# Reading a nanobody interface on an Eikenella MarR family regulator

The target is a MarR family transcriptional regulator from Eikenella, and the sequence used may be a single domain of it. Its binding site consists of two helical stretches and the loops beside them, where glutamates surround a small nonpolar patch.

Target sequence: MPAIRRIYGYTPSAVPAIFCDLLYPRGIRKETFAAVQWLKDIAPSAELRRWYHAAPQERFPEFAARYTEELQSGSAHAALLALKKQLTAAPDTVLLTAVRCPQQSHLSVLAEVLGWEKVDWGEGA

Starting binder, a nanobody (VHH) of 115 residues: QLQLVESGGGLVQAGGSMRLSCAASRNIINYIVGWHRQAPGKQRELVAKIYRRFPVYADSVKGRFTISRDNTKNTVYLQMNSLKVEDTAVYYCAARPVSSTETYWGQGTQVTVSS

In silico complex, binder last:
């Protein structure tokens, strides 16, 4: 079962971990983050993120639609292909985010695009 | 043109449950679909909408109503639990293609919640 976690409180291990946010995670030390691959281009565009955060309680369905479209072209699509290749080679790879509720974030949309029917969101899901 | 037909409305006692259905005339997988309602003397308001598996709900219905869809039947559902008299309204199905600003509307179905 594929795993998605918050980067806060995550303990690096031999299992590969990919950070999927646009911005560097606040409060994470450089040494800790060095163990994590940053796939910045997989994240929603800054424009889309700003638009969504102006009214998140109303905009999630359209955010999901627009983010799914972003993943179909350009650097986001290239990142999606690279991510899929890595997941084939290392199926236990963990996806990381700084977002407070990953289930209501771009990570749930990305999981849908990856074809994941179930996700291990960890404790407190 | 997309056609939407609502069904499942009627009379129900407060505290009861009801499921509304909205049948679409074509595939709606790439549509944002939802339910609005209009009570007598009030403006039409959003109840819930969904894209794929990603719903949003009006605060007044959170925890009581669930929107879902069956893409094999081109159908959207609204499961309404713990119904209140305040939920009495005409309920309209709405659908908009992701790439468009045009919204298609059903004819509406009456839901009446009696005490």
């Amino acid at each position: 079962m594929p795993a998605i976690r918050r980067i806060y409180g995550y303990t690096p291990s031999a299992v590969p971990a990919i950070f999927c946010d646009l911005l560097y995670p606040r409060g994470i030390r450089k040494e800790t983050f060095a163990a994590v691959q940053w796939l910045k281009d997989i994240a929603p565009s800054a424009e889309l993120r700003r638009w969504y955060h102006a009214a998140p309680q109303e905009r999630f369905p359209e955010f999901a639609a627009r983010y799914t479209e972003e993943l179909q072209s350009g650097s986001a699509h290239a990142a999606l292909l690279a991510l899929k290749k890595q997941l084939t080679a290392a199926p236990d790879t963990v996806l990381l985010t700084a977002v407070r509720c990953p289930q209501q974030s771009h990570l749930s949309v990305l999981a849908e695009v990856l074809g994941w029917e179930k996700v291990d969101w960890g404790e407190g899901a | 043109q997309l056609q939407l037909v609502e069904s499942g409305g009627g009379l129900v006692q407060a505290g009861g449950s009801m499921r509304l259905s909205c049948a679409a005339s074509r595939n709606i997988i790439n549509y944002i679909v939802g339910w609005h309602r209009q009570a007598p003397g009030k403006q039409r308001e959003l109840v819930a909408k969904i894209y794929r598996r990603f719903p949003v709900y009006a605060d007044s219905v959170k925890g009581r109503f669930t929107i879902s869809r069956d893409n094999t039947k081109n159908t959207v559902y609204l499961q309404m639990n713990s119904l209140k008299v305040e939920d009495t309204a005409v309920y309209y199905c709405a659908a908009r293609p992701v790439s468009s600003t045009e919204t298609y509307w059903g004819q509406g179905t009456q839901v009446t919640v009696s005490s």

Every structure and binding outcome here comes from computation, and none from experiment. Residues are numbered sequentially along each chain, without an antibody numbering scheme. Each candidate makes one substitution in the parent, the best design so far, and is compared with it.

## The contacts around target Glu62

How does I32V affect the binder's recognition of the target? Recognition is predicted to suffer. The binder's Ile32, in CDR1, rests against target Glu62, and valine keeps that contact with one carbon fewer. The shorter side chain may fill the space less well, and Ile32 stays.

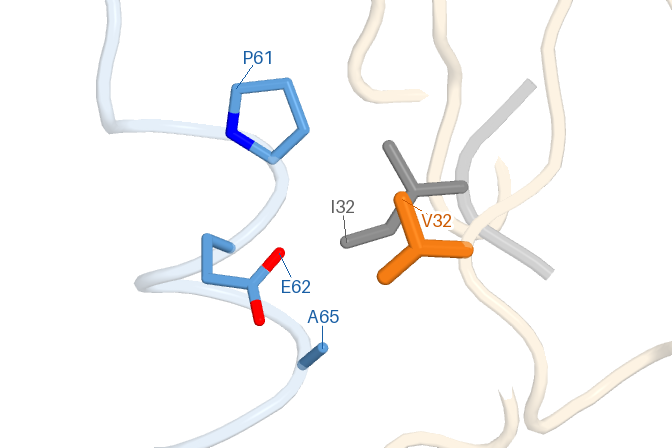
I32V beside target Pro61, Glu62 and Ala65, with the old side chain gray, the new one orange and the target's residues blue. Here and below, any dashes link polar atoms that lie close in one sampled model; only those that persist from model to model count as bonds in the text.

Is R96L a substitution you would regret ordering? Probably, since predicted binding gets worse. The binder's Arg96, in CDR3, forms a salt bridge with target Glu62, whereas nonpolar leucine finds no lasting contact. Binder Lys49 picks up a salt bridge to the same glutamate, but this apparently does not cover the loss, so the parent stands.

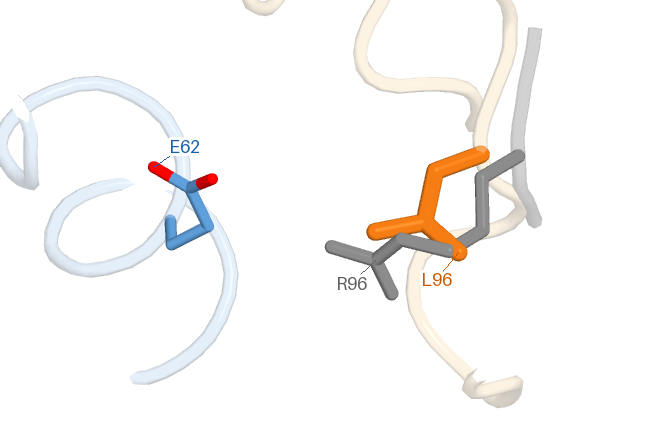
R96L with target Glu62.

## CDR2 and neighbouring CDR1 against the helices

Does R53S make the binder less sticky toward the target? No, it is modelled as about equally sticky. The binder's Arg53 makes a salt bridge with target Glu112 and a hydrogen bond to the backbone of target Trp116. Serine trades these for a hydrogen bond to Glu112, suggesting that a neutral polar partner can suffice. With no clear gain, it is not carried forward.

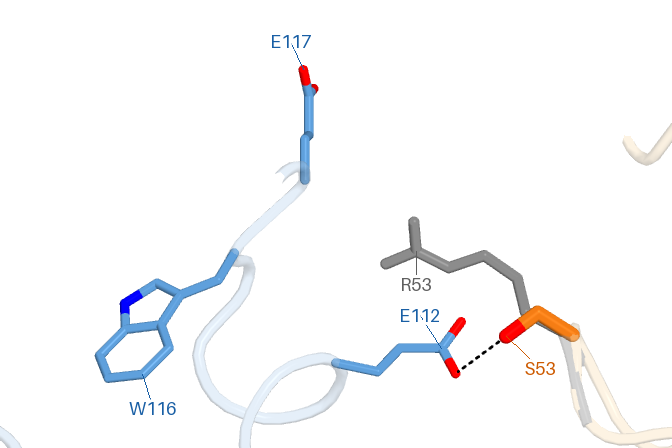
R53S with target Glu112, Trp116 and Glu117.

Is the Y51N candidate predicted to be the better binder? No, it is predicted to be far worse. The binder's Tyr51 lies over target Pro61, Ala64 and Ala65, small nonpolar residues that leave room for a ring. With the smaller, polar asparagine, the binder cannot be placed reliably on the target, plausibly because that cover is gone. Tyr51 stays.

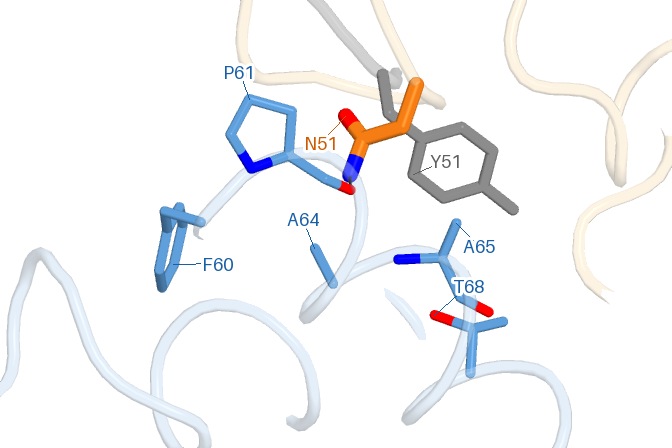
Y51N with target Phe60, Pro61, Ala64, Ala65 and Thr68.

Does R52Q compromise recognition of the target? No, predicted recognition is essentially unaffected. The binder's Arg52 only grazes target Glu112, and glutamine settles against the same residue. The positive charge seems dispensable in this parent, but removing it brings no advantage, so arginine is retained.

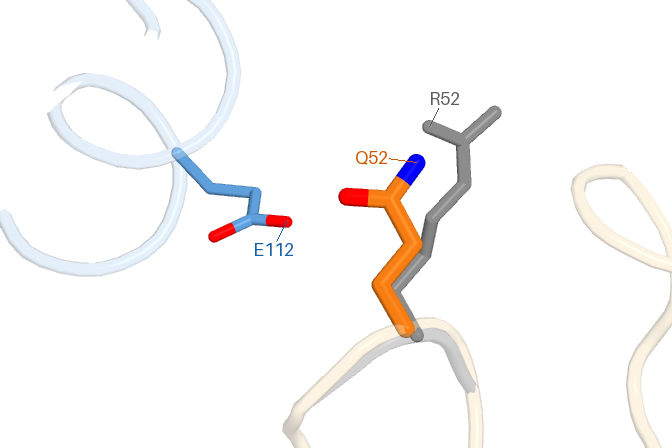
R52Q with target Glu112.

What does Y51I do to recognition? Computed recognition suffers badly. The binder's ring over target Pro61, Ala64 and Ala65 is lost, and no dependable arrangement of the complex emerges. Isoleucine is nonpolar but branched and compact, so hydrophobicity alone appears insufficient here. The candidate is dropped.

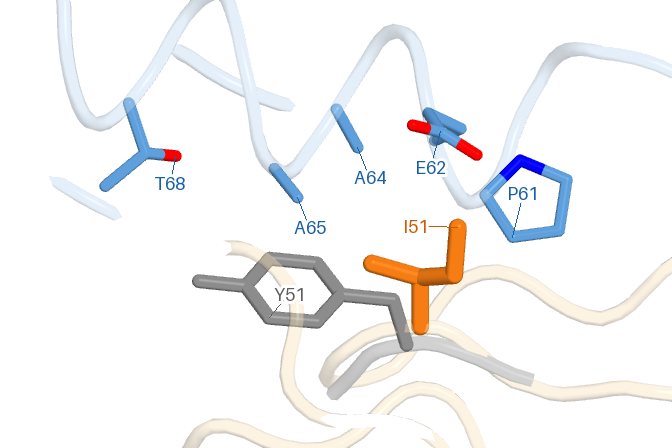
Y51I laid onto the parent's pose, with target Pro61, Glu62, Ala64, Ala65 and Thr68.

Would you regret ordering I32T? Probably, as binding is expected to weaken. Where the binder's Ile32 leans on target Glu62, threonine only brushes Pro61 and Glu62. Binder Lys49 gains packing and a salt bridge with Glu62, and binder Val56 reaches target Gln57, yet the parent remains ahead. Together with I32V, this suggests that isoleucine's full length is useful.

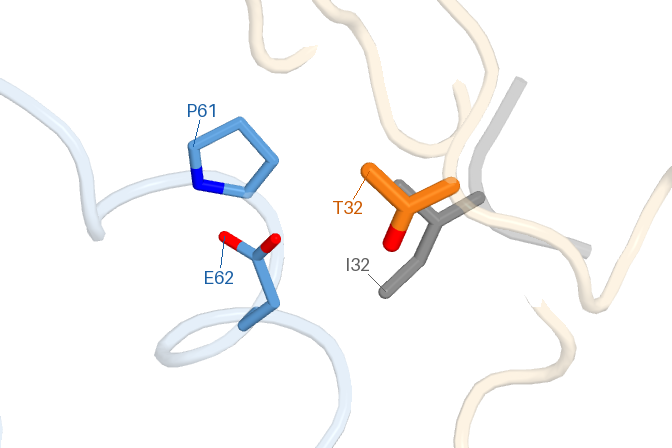
I32T with target Pro61 and Glu62.

With F54Y, does the binder become less sticky? Yes, it is predicted to be far less sticky. The binder's Phe54 nestles between both helical stretches, touching target Phe60, Ala64, Ser108, Val109 and Glu112. Tyrosine adds only a hydroxyl, yet the binder's placement becomes uncertain. That group may be too bulky or too costly to bury in this pocket, and Phe54 stays.

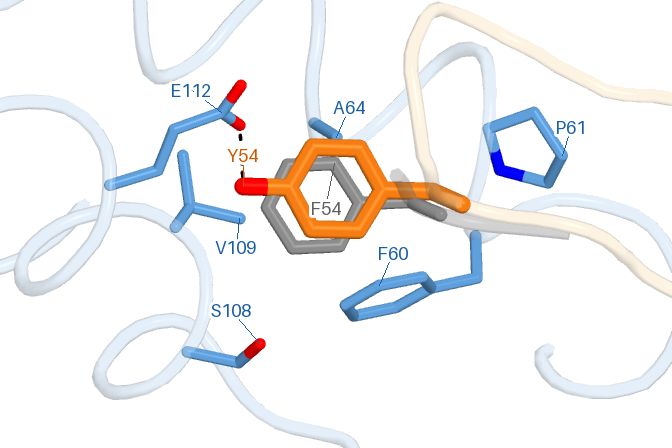
F54Y with target Phe60, Pro61, Ala64, Ser108, Val109 and Glu112.

Is Y51A predicted to bind better than the parent? No, the prediction is far worse. Alanine leaves only a methyl group where the binder's ring covers target Pro61, Ala64 and Ala65, and the model settles on no trustworthy complex. Like asparagine and isoleucine, it is discarded, and all three point to a need for a broad, flat side chain.

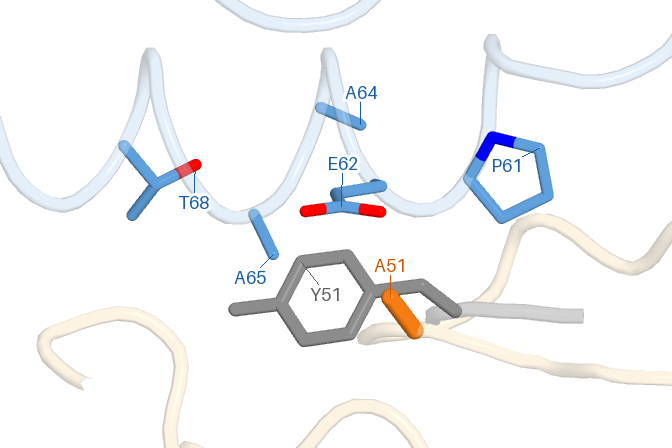
Y51A with target Pro61, Glu62, Ala64, Ala65 and Thr68.

Does F54M compromise recognition? Yes, modelled recognition is severely compromised. With methionine replacing the binder's ring in the pocket around target Phe60 and Val109, no convincing binding mode remains. A flexible nonpolar chain probably cannot reproduce the fit of a rigid phenyl ring. The parent keeps Phe54.

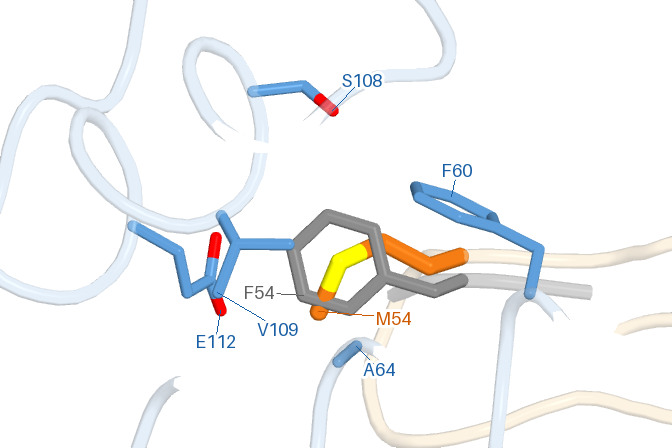
F54M with target Phe60, Ala64, Ser108, Val109 and Glu112.

How well does the binder recognise the target with R52Y? Recognition is predicted to fall sharply, and the candidate is set aside. The binder's Arg52 makes only glancing contact with target Glu112, yet tyrosine leaves the whole docking in doubt. So slight a contact does not explain the loss. Since glutamine is tolerated, a bulky ring may fit poorly where flexible polar chains can adapt.

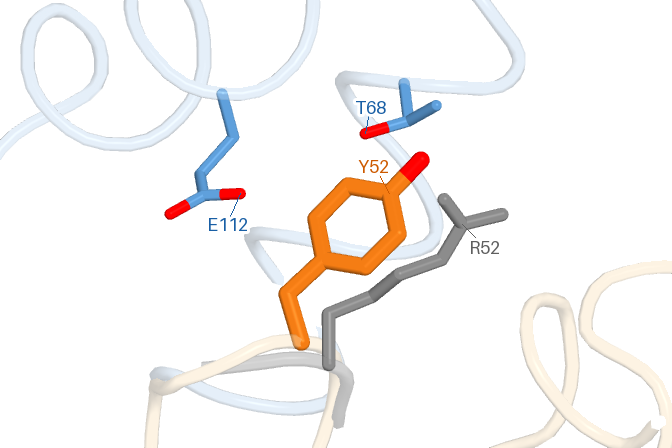
R52Y with target Thr68 and Glu112.

Is V56K an order you would regret? Probably, because computed binding gets worse. The binder's Val56 sits against target Glu58 and Pro61. Lysine could in principle pair with that glutamate, but the candidate has no well-defined position on the target. Valine's compact packing may matter more than a complementary charge, and it is retained.

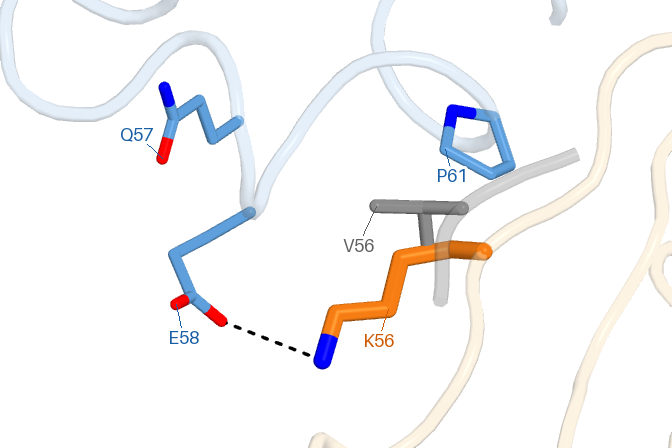
V56K with target Gln57, Glu58 and Pro61.

Does the binder lose stickiness with R53Y? Yes, it is expected to be less sticky. Tyrosine rests against target Glu112 but reproduces neither the salt bridge of binder Arg53 nor its hydrogen bond to the target's Trp116 backbone. Binder Val56 gains contact with target Gln57, without rescuing the candidate. Given serine's result, a polar bond to Glu112 seems more useful than packing alone, and Arg53 stays.

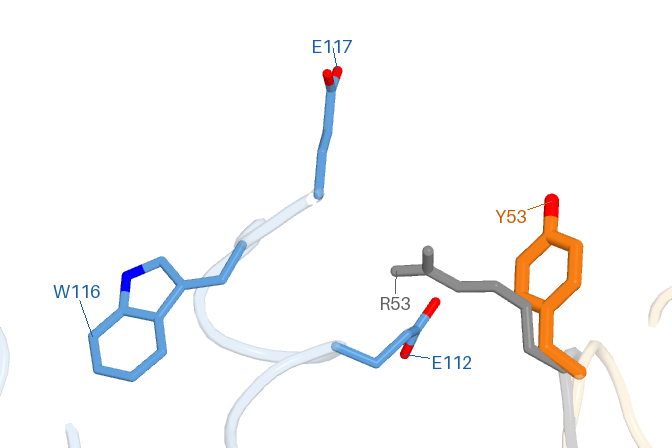
R53Y with target Glu112, Trp116 and Glu117.

## CDR3 and the acidic rim

Is the R96Y candidate predicted to be the better binder? Yes, it is predicted better, and it becomes the parent. The salt bridge from binder Arg96 to target Glu62 gives way to a hydrogen bond from tyrosine. Binder Lys49 now lies against Glu62 and forms a salt bridge with it, while binder Val98 gains contact with target Arg66. The Lys49 bridge also appears with R96L, so the advantage may lie in gaining it while position 96 still bonds to the glutamate.

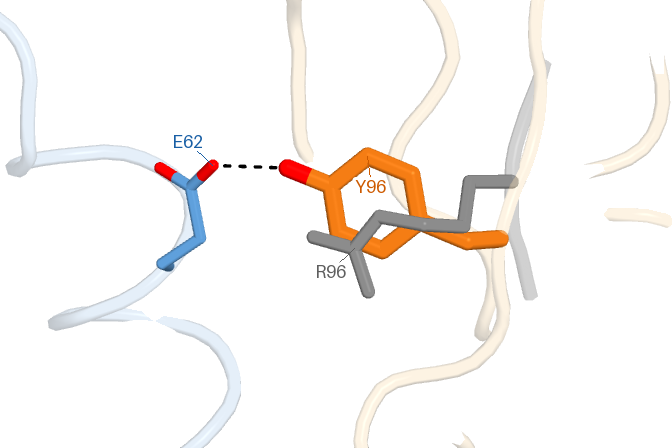
R96Y with target Glu62.

Does R53M compromise recognition of the target? Yes, predicted recognition declines. In this parent, binder Arg53 both touches target Glu112 and pairs with its charge, whereas methionine holds no consistent contact. Binder Arg52 takes up a salt bridge to Glu112 and binder Ile32 reaches target Pro61, but the candidate still falls short and is dropped. Again, position 53 seems to need its own polar bond.

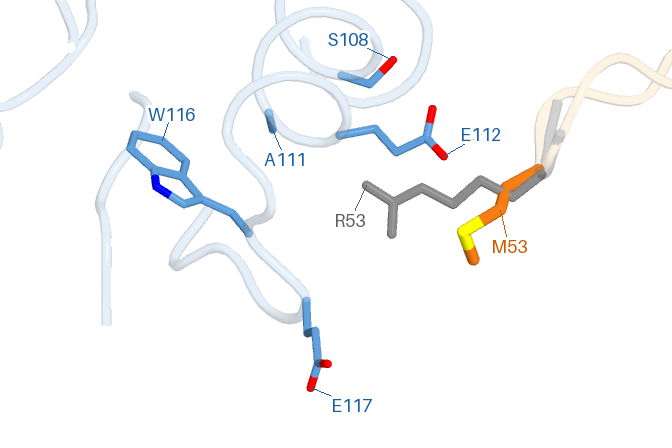
R53M with target Ser108, Ala111, Glu112, Trp116 and Glu117.

What effect does P97R have on recognition? Recognition improves in the prediction, and the substitution is carried forward. Neither proline nor arginine at binder position 97 keeps a contact with the target, although neighbouring Val98 gains one with target Glu62. Direct contacts leave the gain unexplained. Replacing proline may let CDR3 settle differently, or the added positive charge may suit the acidic surface.

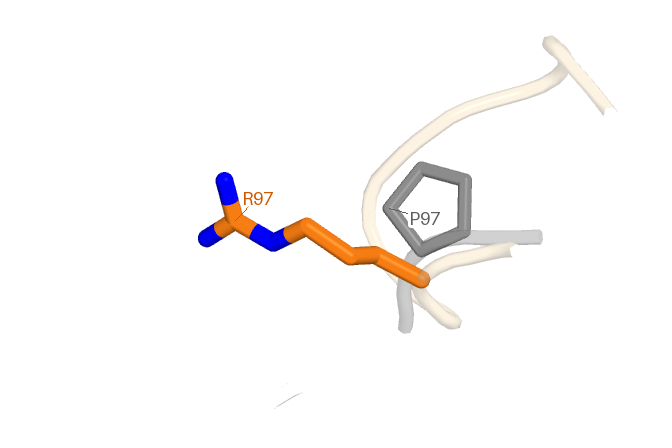
P97R, with no target residue close enough to be drawn.

Would ordering S99Y be a cause for regret? Not really, as predicted binding is about unchanged. The binder's Ser99 only skims target Glu69, while tyrosine lies against target Arg66. The new contact brings no evident benefit, perhaps because this position sits at the edge of the interface. The parent keeps serine.

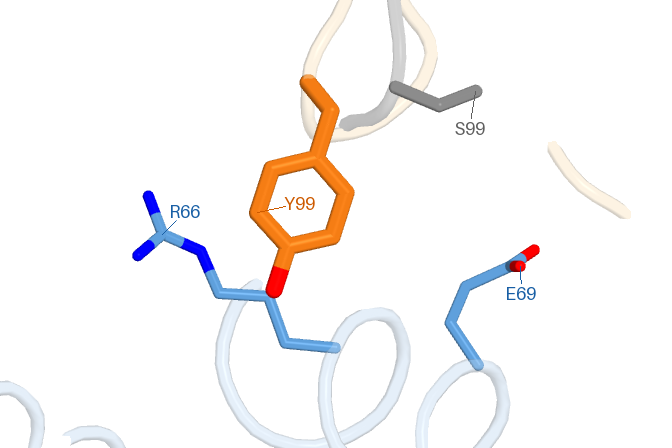
S99Y with target Arg66 and Glu69.

## The helix face around target Ala65

With V98F, is the binder less sticky toward the target? Yes, it is modelled as much less sticky. The binder's Val98 fits against target Glu62, Ala65 and Arg66. Phenylalanine keeps Ala65 and Arg66 but exchanges Glu62 for Glu69. That shift hardly accounts for so large a loss, though the bigger ring may keep CDR3 from seating closely on the helix. Val98 stays.

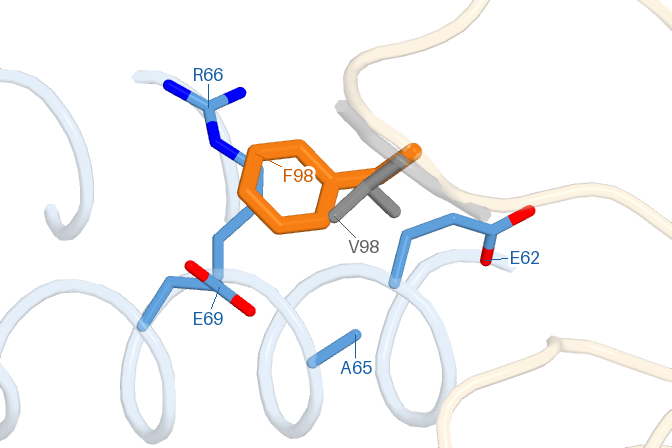
V98F with target Glu62, Ala65, Arg66 and Glu69.

Is Y51F predicted to bind better than the parent? Yes, it is predicted better and is carried forward. The binder's new phenylalanine covers the same target residues as tyrosine, Pro61, Ala64 and Ala65, and binder Arg52 gains a salt bridge with target Glu112. Set beside asparagine, isoleucine and alanine, this suggests that the ring supplies the fit, while the hydroxyl is a burden on a nonpolar surface.

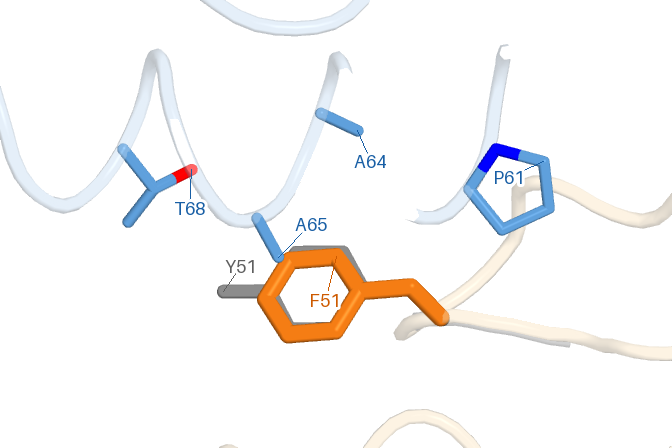
Y51F with target Pro61, Ala64, Ala65 and Thr68.

## The whole interface

The best design combines Y51F, R96Y and P97R, and is predicted to bind far better than the starting nanobody, with a confidently modelled interface.

Final sequence: QLQLVESGGGLVQAGGSMRLSCAASRNIINYIVGWHRQAPGKQRELVAKIFRRFPVYADSVKGRFTISRDNTKNTVYLQMNSLKVEDTAVYYCAAYRVSSTETYWGQGTQVTVSS

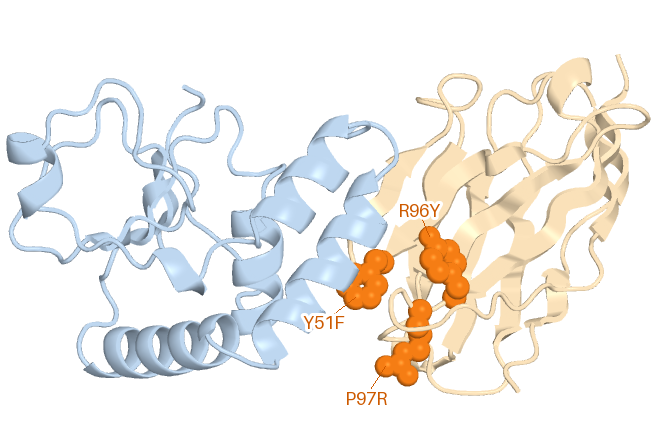
The whole final complex, with the target pale blue, the binder pale orange and the side chains changed by Y51F, R96Y and P97R as orange spheres.

The predictions favor a binder with two plain aromatic rings at the centre of its interface. Binder Phe51 covers target Pro61, Ala64 and Ala65, while binder Phe54 fills the pocket between the helical stretches. Every nonaromatic replacement tried at these positions brings a large predicted loss, and phenylalanine is preferred to tyrosine at both. Around the rings, the favored binder side chains are aliphatic and closely sized: Ile32, Val56 and Val98.

At the acidic rim, the predictions favor polar partners, which need not all be charged. Target Glu62 takes a hydrogen bond from binder Tyr96 and a salt bridge from binder Lys49. Target Glu112 pairs with binder Arg52 and Arg53, although glutamine at 52 and serine at 53 are each tolerated in the starting design. Binder Arg97 appears to help indirectly, and binder Ser99, which hydrogen bonds to target Glu69 in the final complex, tolerates tyrosine in an earlier parent.

On the binder, the predictions argue against shortening Ile32, putting lysine at 56, placing a large ring at 52 or 98, and using side chains at 53 or 96 that give up the polar bond to their target glutamate. Above all, they favor keeping the phenyl rings at 51 and 54.